# Nanobody variants against a Weissella nucleoid-associated protein

The starting design was a 121-residue nanobody (VHH) with no reliably predicted position on its target, the nucleoid-associated protein ab3b_00505 from Weissella. All structures and binding outcomes described here were computed, and none was measured.

Target sequence, possibly a single domain of the protein: MFGGQNMQSMMKQVKKMQEQMQNEQEAIAATDYTGHAPSDVVLATFNGNRELKDLQINPEIVDADDVDGMSDMILVAVNDALQQIEADQQKRLGQYAPKGMF

Starting design: QVQLQESGGGLVQPGGSLRLSCAASGFTVEFRDMSWVRQAPGKGLEVVSDIDALLGKIYYADSVRGRFTISRDNAKNTLYLQMNSLKPEDTAVYYCAKLSREGGVTRIAYRGPGTQVTVSS

Computed backbone of the complex, before any changes:
């Protein structure tokens, strides 16, 4: 059973952890993540809010006779960037998962 | 301009081996779906083997699985077909093909003039 000062100290620690988590979320949102297709034929750059900021396509993969092939390489780069965001979110935010104080 | 040129065909006895080459220009082989197709006398085109762009997933027709090997040399921009344990029924003109896919449907976009393979006693 916690005393009054011990409960207030725990609640201050929870508030500090919530502020740190919010600061990390804002830092992630400001971070750029670049996904790669093989040989960098497509580069897709997102921020941590999963907004696509830039898409660079190597002209050698542009082929009017193989549109689906070009689309597949774009998908590889896009999904690679999204996986980087997910991994970074877990790395930077995993420690802030709510835990029972009580 | 896309160009494909097959070579390495010839006359061989049953059980023999041949290696076909396909020199490609106007595109990068590594980043395209490529195929070897063949046409036996009086027959339609048969897909022998495919290699996908990028990850290089390989398909073989059942009639050649275990005997033929598709490969590519990206530095030389060249596709290969190693044909072992050749049989008379492998007699055909062999074509190197650049594939295209639109709306999930795969078609031959370009092929070379072909190289004759004859397996005969």
């Amino acid at each position: 059973m916690f005393g009054g000062q011990n409960m207030q100290s725990m609640m201050k620690q929870v508030k500090k952890m919530q502020e740190q988590m919010q600061n990390e979320q804002e830092a992630i949102a400001a971070t750029d993540y670049t996904g790669h297709a093989p040989s960098d034929v497509v580069l897709a750059t997102f921020n941590g809010n999963r907004e696509l900021k830039d898409l660079q396509i190597n002209p050698e993969i542009v082929d009017a006779d193989d549109v689906d092939g070009m689309s597949d390489m774009i998908l590889v780069a896009v999904n690679d960037a999204l996986q980087q965001i997910e991994a970074d979110q877990q790395k930077r935010l995993g420690q802030y998962a709510p835990k029972g104080m009580f | 301009q896309v160009q494909l040129q097959e070579s390495g065909g010839g006359l061989v006895q049953p059980g023999g081996s041949l290696r076909l080459s396909c020199a490609a220009s106007g595109f990068t082989v590594e980043f395209r779906d490529m195929s070897w197709v063949r046409q036996a006398p009086g027959k339609g085109l048969e897909v022998v083997s495919d290699i996908d762009a990028l990850l290089g997933k390989i398909y073989y027709a059942d009639s050649v699985r275990g005997r033929f090997t598709i490969s590519r040399d990206n530095a030389k921009n060249t596709l290969y077909l190693q044909m072992n344990s050749l049989k008379p029924e492998d007699t055909a003109v062999y074509y190197c093909a650049k594939l295209s896919r639109e709306g999930g449907v795969t078609r031959i976009a370009y092929r070379g003039p072909g190289t004759q393979v004859t397996v005969s006693s």

Residues are numbered sequentially along each chain, not by an antibody scheme. Every replacement was made in the binder, and each mutant was built from and compared with the best design so far.

## CDR1 and CDR3 side chains

The first mutant carried Glu30Thr in CDR1, where the glutamate had no assignable contacts. Predicted binding was essentially unchanged, and the pose stayed uncertain.

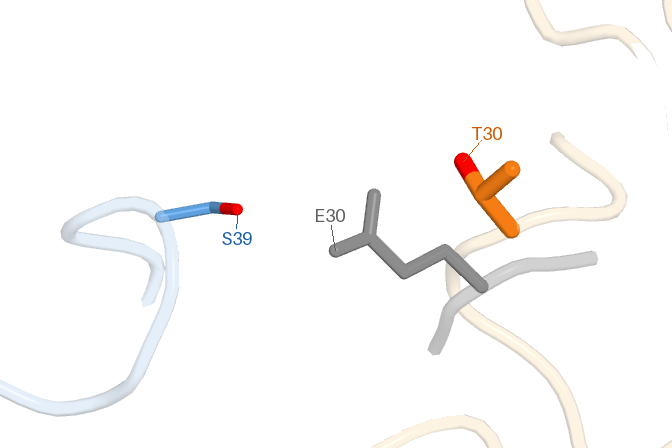
Glu30Thr is shown with the old side chain in gray, the new one in orange and target Ser39 in blue. Here and below, any dashes link polar atoms that lie close in one sampled model; the text follows the consensus of the predictions, so the two can differ.

Glu30His put an imidazole ring at the same position. This too left predicted binding about level, with no dependable pose. Removing this negative charge was apparently not enough to settle the binder.

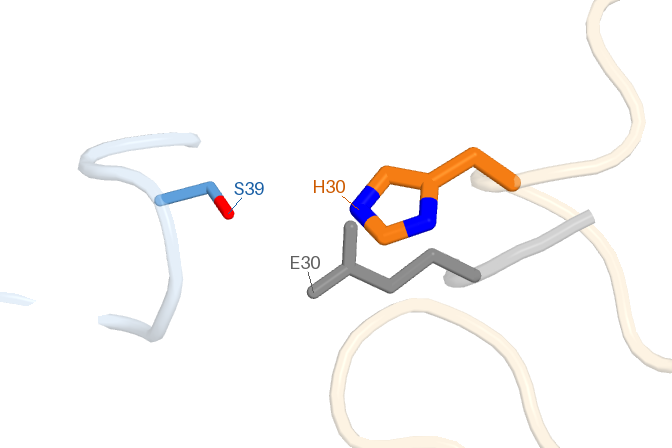
Glu30His is shown with target Ser39.

Arg32Asn exchanged a long, positive CDR1 side chain, whose partners were unknown, for a short amide. Predicted binding was weaker. Lost reach may have mattered, but no reliable contacts were available to check this.

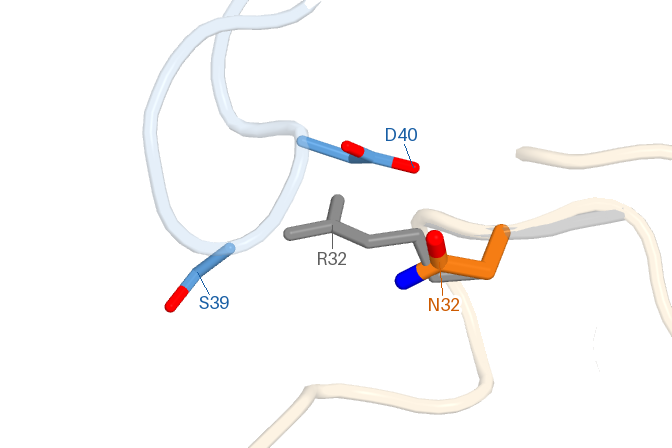
Arg32Asn is shown with target Ser39 and Asp40, the old binder laid onto the new pose.

In CDR3, Tyr110Lys replaced an aromatic ring of undetermined contacts with a flexible cation. It made little difference to predicted binding, and the placement remained unresolved.

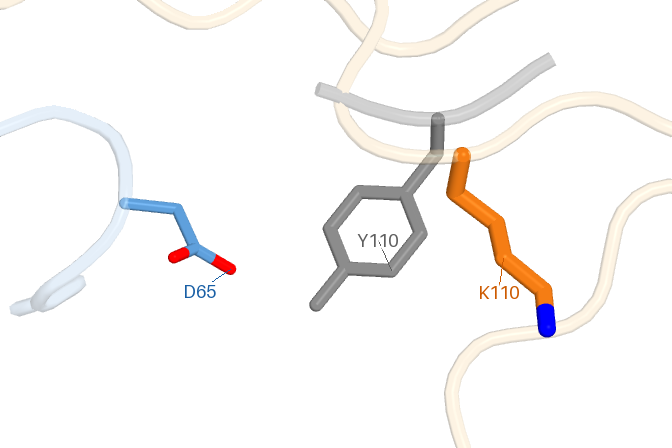
Tyr110Lys is shown with target Asp65.

Phe31Leu traded a CDR1 ring, likewise without defined partners, for a smaller hydrophobic group. The mutant was predicted to bind about as well as the start and still lacked a trustworthy pose.

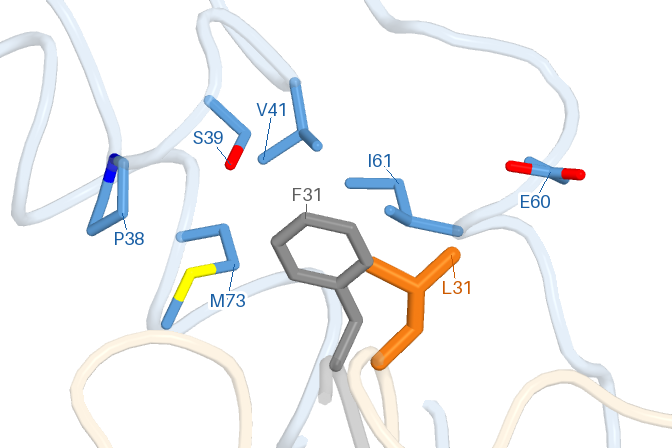
Phe31Leu is shown with target residues including Val41, Glu60 and Ile61.

Arg32Tyr and Arg101Trp together turned two arginines of unknown contacts, in CDR1 and CDR3, into aromatics. The pair weakened predicted binding. With the pose still uncertain, neither replacement could be singled out, and the start remained the best design so far.

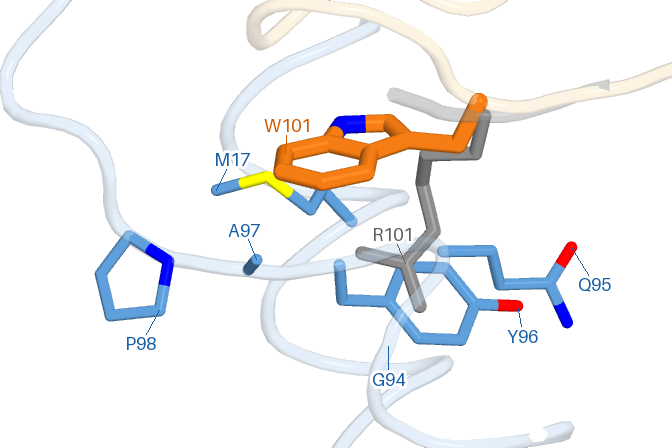
Arg101Trp is shown with target Met17 and Gly94 to Pro98, the old binder laid onto the new pose.

## CDR2 and its neighbouring loops

Leu54Tyr introduced an aromatic ring in CDR2, where the leucine could not be placed against the target. Predicted binding became stronger, and the replacement was carried forward. The binder now had a defined pose, with Tyr54 resting on target loop residues Pro38 and Val41 and on helical Met73. A broad ring probably covered this nonpolar patch better than a branched chain did.

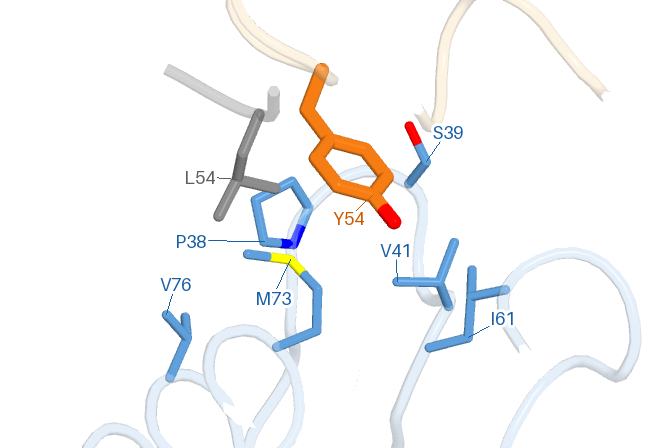
Leu54Tyr is shown with target residues including Pro38, Val41 and Met73.

The next mutant combined Phe31Leu with Arg101Lys. Phe31 had lain against target Val41, Glu60 and Ile61. Arg101 had formed a salt bridge with target Asp72, leaned on Asp68, and hydrogen-bonded through its backbone to Asp66 and Asp68. Predicted binding was far weaker, and the defined pose was lost. Leucine offers less surface than phenylalanine, and lysine lacks arginine's forked hydrogen-bonding head, so either replacement or both could have been responsible.

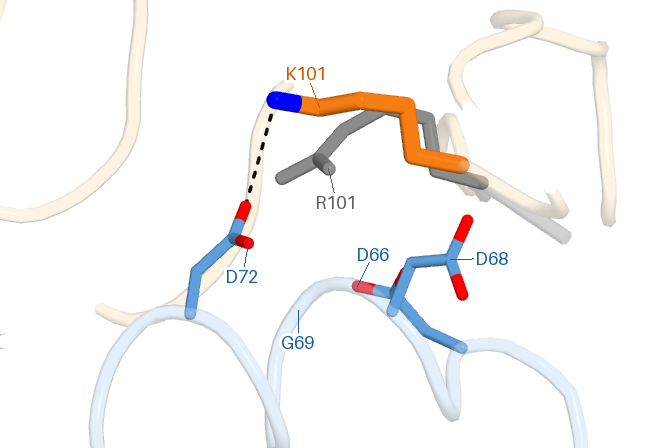
Arg101Lys is shown with target Asp66, Asp68, Gly69 and Asp72.

Arg32Lys was paired with Glu102Ala in CDR3. Arg32 had packed and formed a salt bridge with target Asp63 and hydrogen-bonded to the backbone of Glu60, while the backbone of Glu102 had bonded to target Asp68. Stronger predicted binding followed, and both replacements were kept.

Lys32 formed salt bridges with target Asp63 and Asp66, whereas Ala102 only grazed Asp65 and Asp68. Binder Arg101 gained a main-chain hydrogen bond with target Val67, and binder Tyr110 lost its bond to Asp65. Removing a negative charge beside this acidic stretch plausibly helped, although the two effects were not separated.

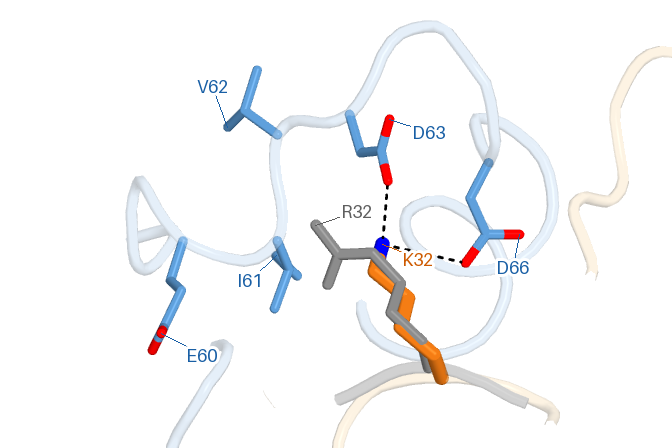
Arg32Lys is shown with target residues including Glu60, Asp63 and Asp66.

Tyr54Leu was then tested with Thr106Ser. Tyr54 had covered target Pro38, Val41 and Met73, while Thr106 in CDR3 had made no persistent contact. This mutant was predicted to bind much more weakly. Leu54 reached Pro38 and Met73 but no longer Val41, and Ser106 found no regular partner. Poorer coverage of the patch was the likelier cause, though an effect of serine on CDR3 could not be excluded.

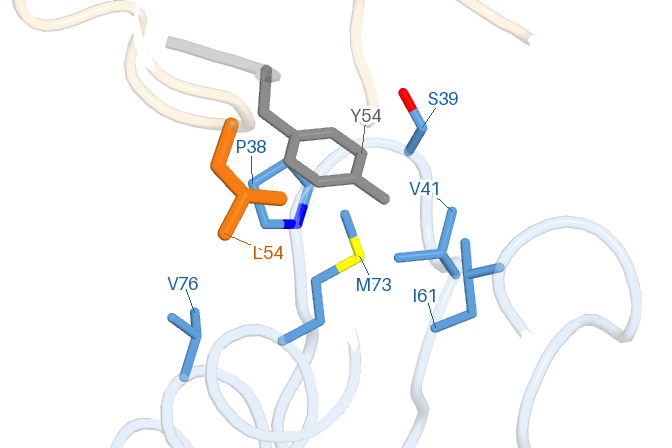
Tyr54Leu is shown with target residues including Pro38, Val41 and Met73.

Tyr54Phe removed only the hydroxyl from the ring on that patch. Predicted binding held steady, and tyrosine was retained. Phe54 touched the same target residues, suggesting that the ring mattered more than the hydroxyl.

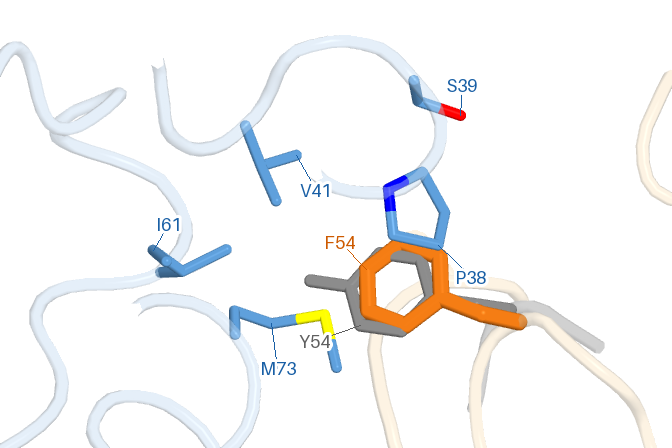
Tyr54Phe is shown with target Pro38, Ser39, Val41, Ile61 and Met73.

## The target's acidic loop and adjoining surfaces

Ser100Gly removed a CDR3 side chain at a position that had contacted target Asp65 and hydrogen-bonded to its backbone. Predicted binding was stronger, making this the best design so far. Gly100 itself only brushed target Asp65 and Asp66. However, binder Arg101 gained a main-chain hydrogen bond with Asp65 and a salt bridge with Asp68, and binder Ala109 settled against Asp65. Glycine's small size and flexibility may have let CDR3 fit the target more closely.

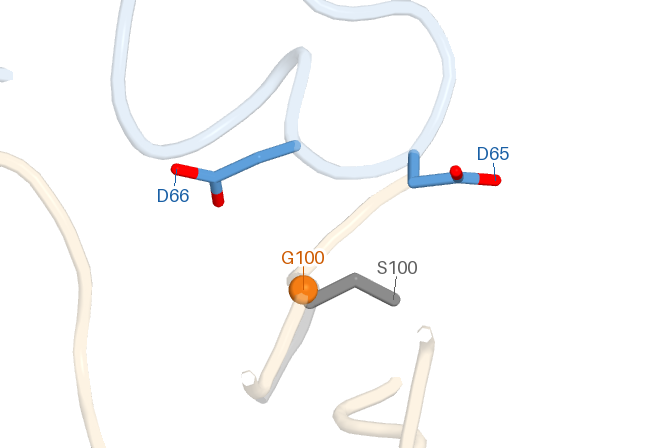
Ser100Gly is shown with target Asp65 and Asp66.

Phe31Tyr added a hydroxyl to the ring that now lay against target Ser39, Val41, Glu60 and Ile61. No clear change in predicted binding resulted, so phenylalanine stayed. Tyr31 kept these contacts except for Ser39, and its hydroxyl seemed to offer no net benefit.

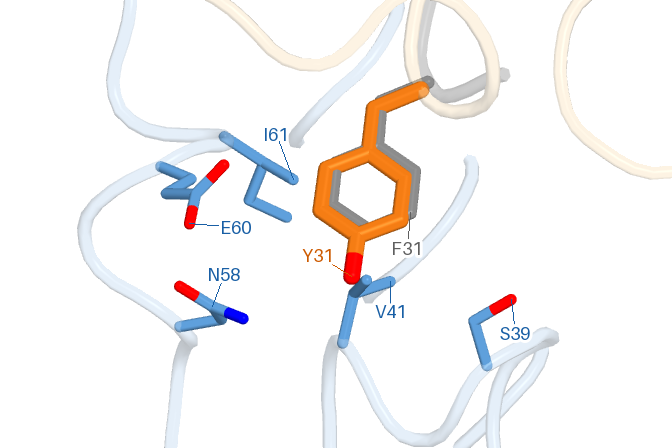
Phe31Tyr is shown with target Ser39, Val41, Asn58, Glu60 and Ile61.

Glu30Thr and Ala102Arg were made together. Glu30 had hydrogen-bonded to target Ser39, and Ala102 had lightly touched target Ala64, Asp65, Val67 and Asp68. Predicted binding was comparable, and neither was adopted.

Arg102 bonded to the backbone of target Ala64 and lay against Val67, while Thr30 had no lasting contact. Binder Thr28 gained a backbone hydrogen bond to target Glu60, but binder Phe31 lost its packing against Ile61. These gains and losses may have cancelled.

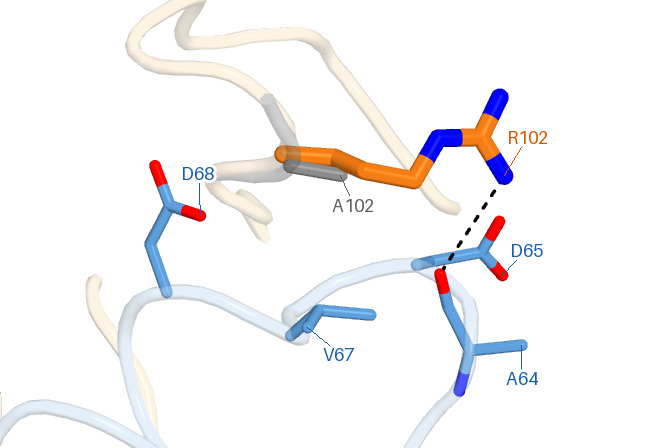
Ala102Arg is shown with target Ala64, Asp65, Val67 and Asp68.

## CDR1 and CDR2 contacts

Another mutant joined Lys32Ser with Tyr54Leu. Lys32 had paired with target Asp63 and Asp66, and Tyr54 had sat on Pro38, Val41 and Met73. Predicted binding weakened sharply. Ser32 made no consistent contact, while Leu54 kept the tyrosine's partners and binder Arg107 gained a salt bridge with target Asp65. Shrinking both side chains probably reduced the buried surface, but their shares of the loss were unknown.

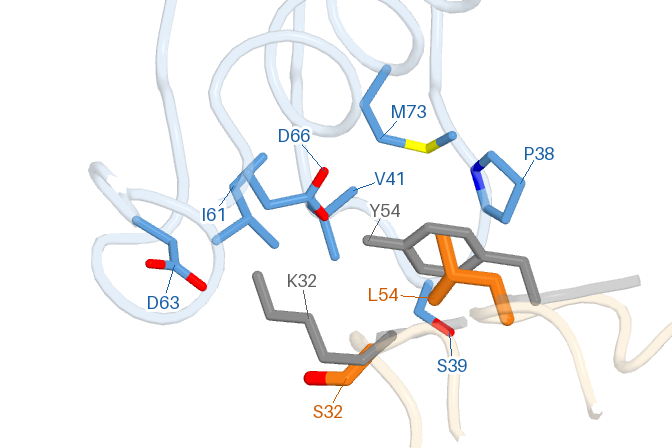
Tyr54Leu and Lys32Ser are shown with target residues including Pro38, Val41, Asp63, Asp66 and Met73.

Lys32Phe put a neutral ring in place of the lysine that had rested on target Asp63 and formed salt bridges with it and Asp66. The replacement strengthened predicted binding and was carried forward. Phe32 lay against both aspartates, so a positive charge was not required here. Exposed salt bridges often yield little once the cost of shedding water is paid, and a large, rigid side chain may have packed more effectively. The earlier mutant with tyrosine here had also lost Arg101, so it had not tested an aromatic ring alone.

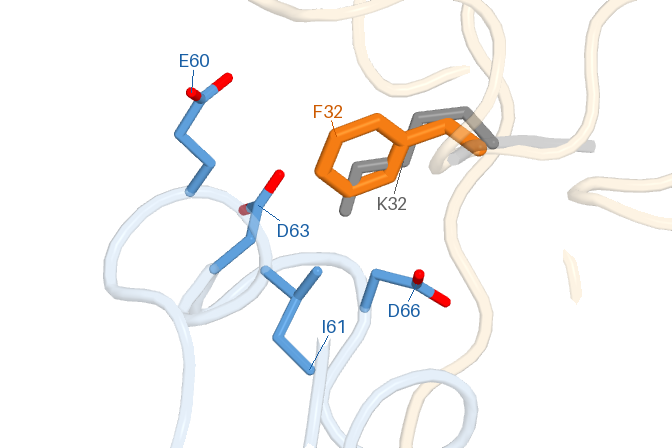
Lys32Phe is shown with target Glu60, Ile61, Asp63 and Asp66.

Tyr54Leu was next made by itself, removing the ring from target Pro38, Val41 and Met73. Binding was predicted to be weaker. Leu54 touched the same residues and binder Leu55 gained contact with Pro38, so the contacts alone did not explain the loss. Together with the tolerance of phenylalanine, the result suggested that a flat aromatic face fitted this patch better.

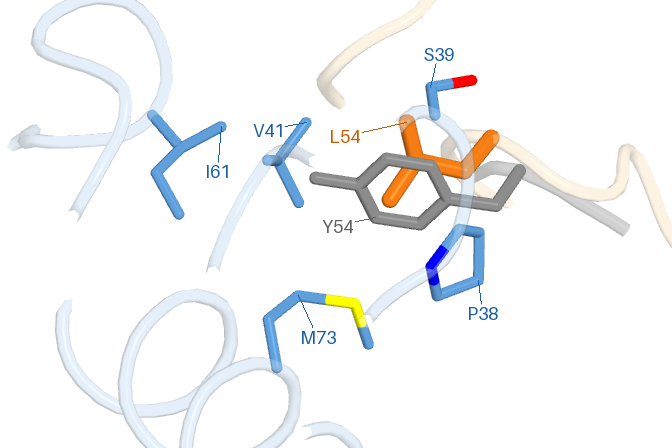
Tyr54Leu is shown with target Pro38, Ser39, Val41, Ile61 and Met73.

Thr28Lys lengthened a CDR1 residue that had hydrogen-bonded to Glu60 in a target helix. Predicted binding stayed much the same, and threonine was kept. Lys28 lay against Glu60 and formed a salt bridge with it, apparently exchanging one polar interaction for another of similar worth.

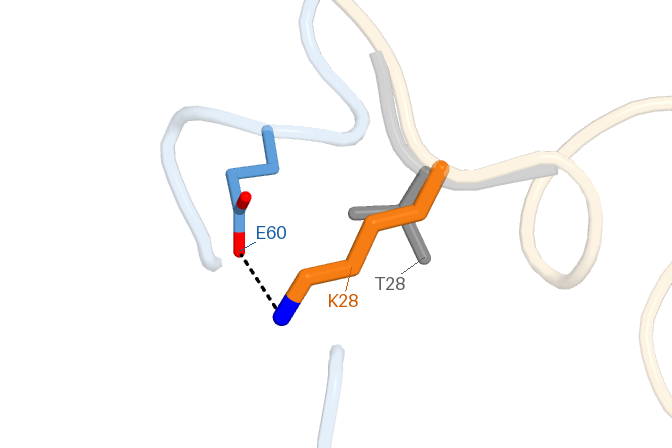
Thr28Lys is shown with target Glu60.

## The whole interface

The best design overall was the Lys32Phe mutant, which differed from the start by Arg32Phe, Leu54Tyr, Ser100Gly and Glu102Ala. Its predicted binding was far stronger than that of the start, and its interface was modelled with confidence.

Final design: QVQLQESGGGLVQPGGSLRLSCAASGFTVEFFDMSWVRQAPGKGLEVVSDIDAYLGKIYYADSVRGRFTISRDNAKNTLYLQMNSLKPEDTAVYYCAKLGRAGGVTRIAYRGPGTQVTVSS

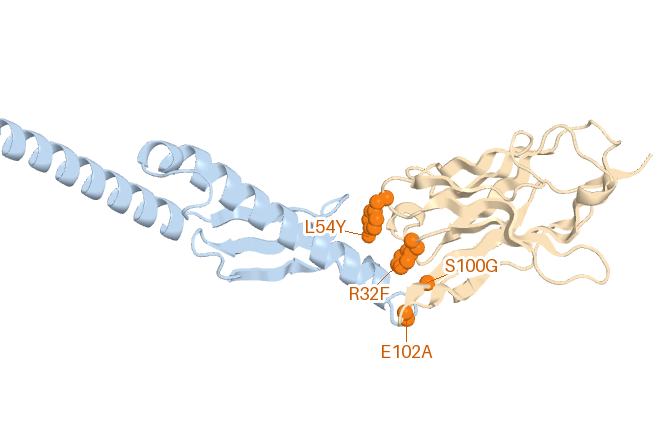
The final complex is shown with the target in pale blue, the binder in pale orange and the side chains that differ from the start as orange spheres.

The predictions favored aromatic packing by CDR1 and CDR2. Binder position 54 did best with tyrosine or phenylalanine over target Pro38, Val41 and Met73. Either ring also served at position 31, against target Val41, Glu60 and Ile61, and phenylalanine was preferred to lysine at position 32, against target Asp63 and Asp66.

In CDR3, they favored glycine at position 100 beside Arg101, whose backbone bonded along target Asp65 to Asp68 and whose side chain paired with Asp68 and Asp72. Binder Lys98 added a salt bridge to target Asp63, the backbones of Gly103 and Gly104 bonded to target Asp68, and Ala109 rested on target Asp65. Position 102 accommodated alanine or arginine, and the polar contacts at positions 28 and 30 appeared replaceable.

The predictions argued against leucine at position 54 and short polar side chains at position 32. Less certainly, because the evidence came from paired replacements, they also argued against replacing Arg101, removing the ring at position 31, or leaving an acidic residue at position 102.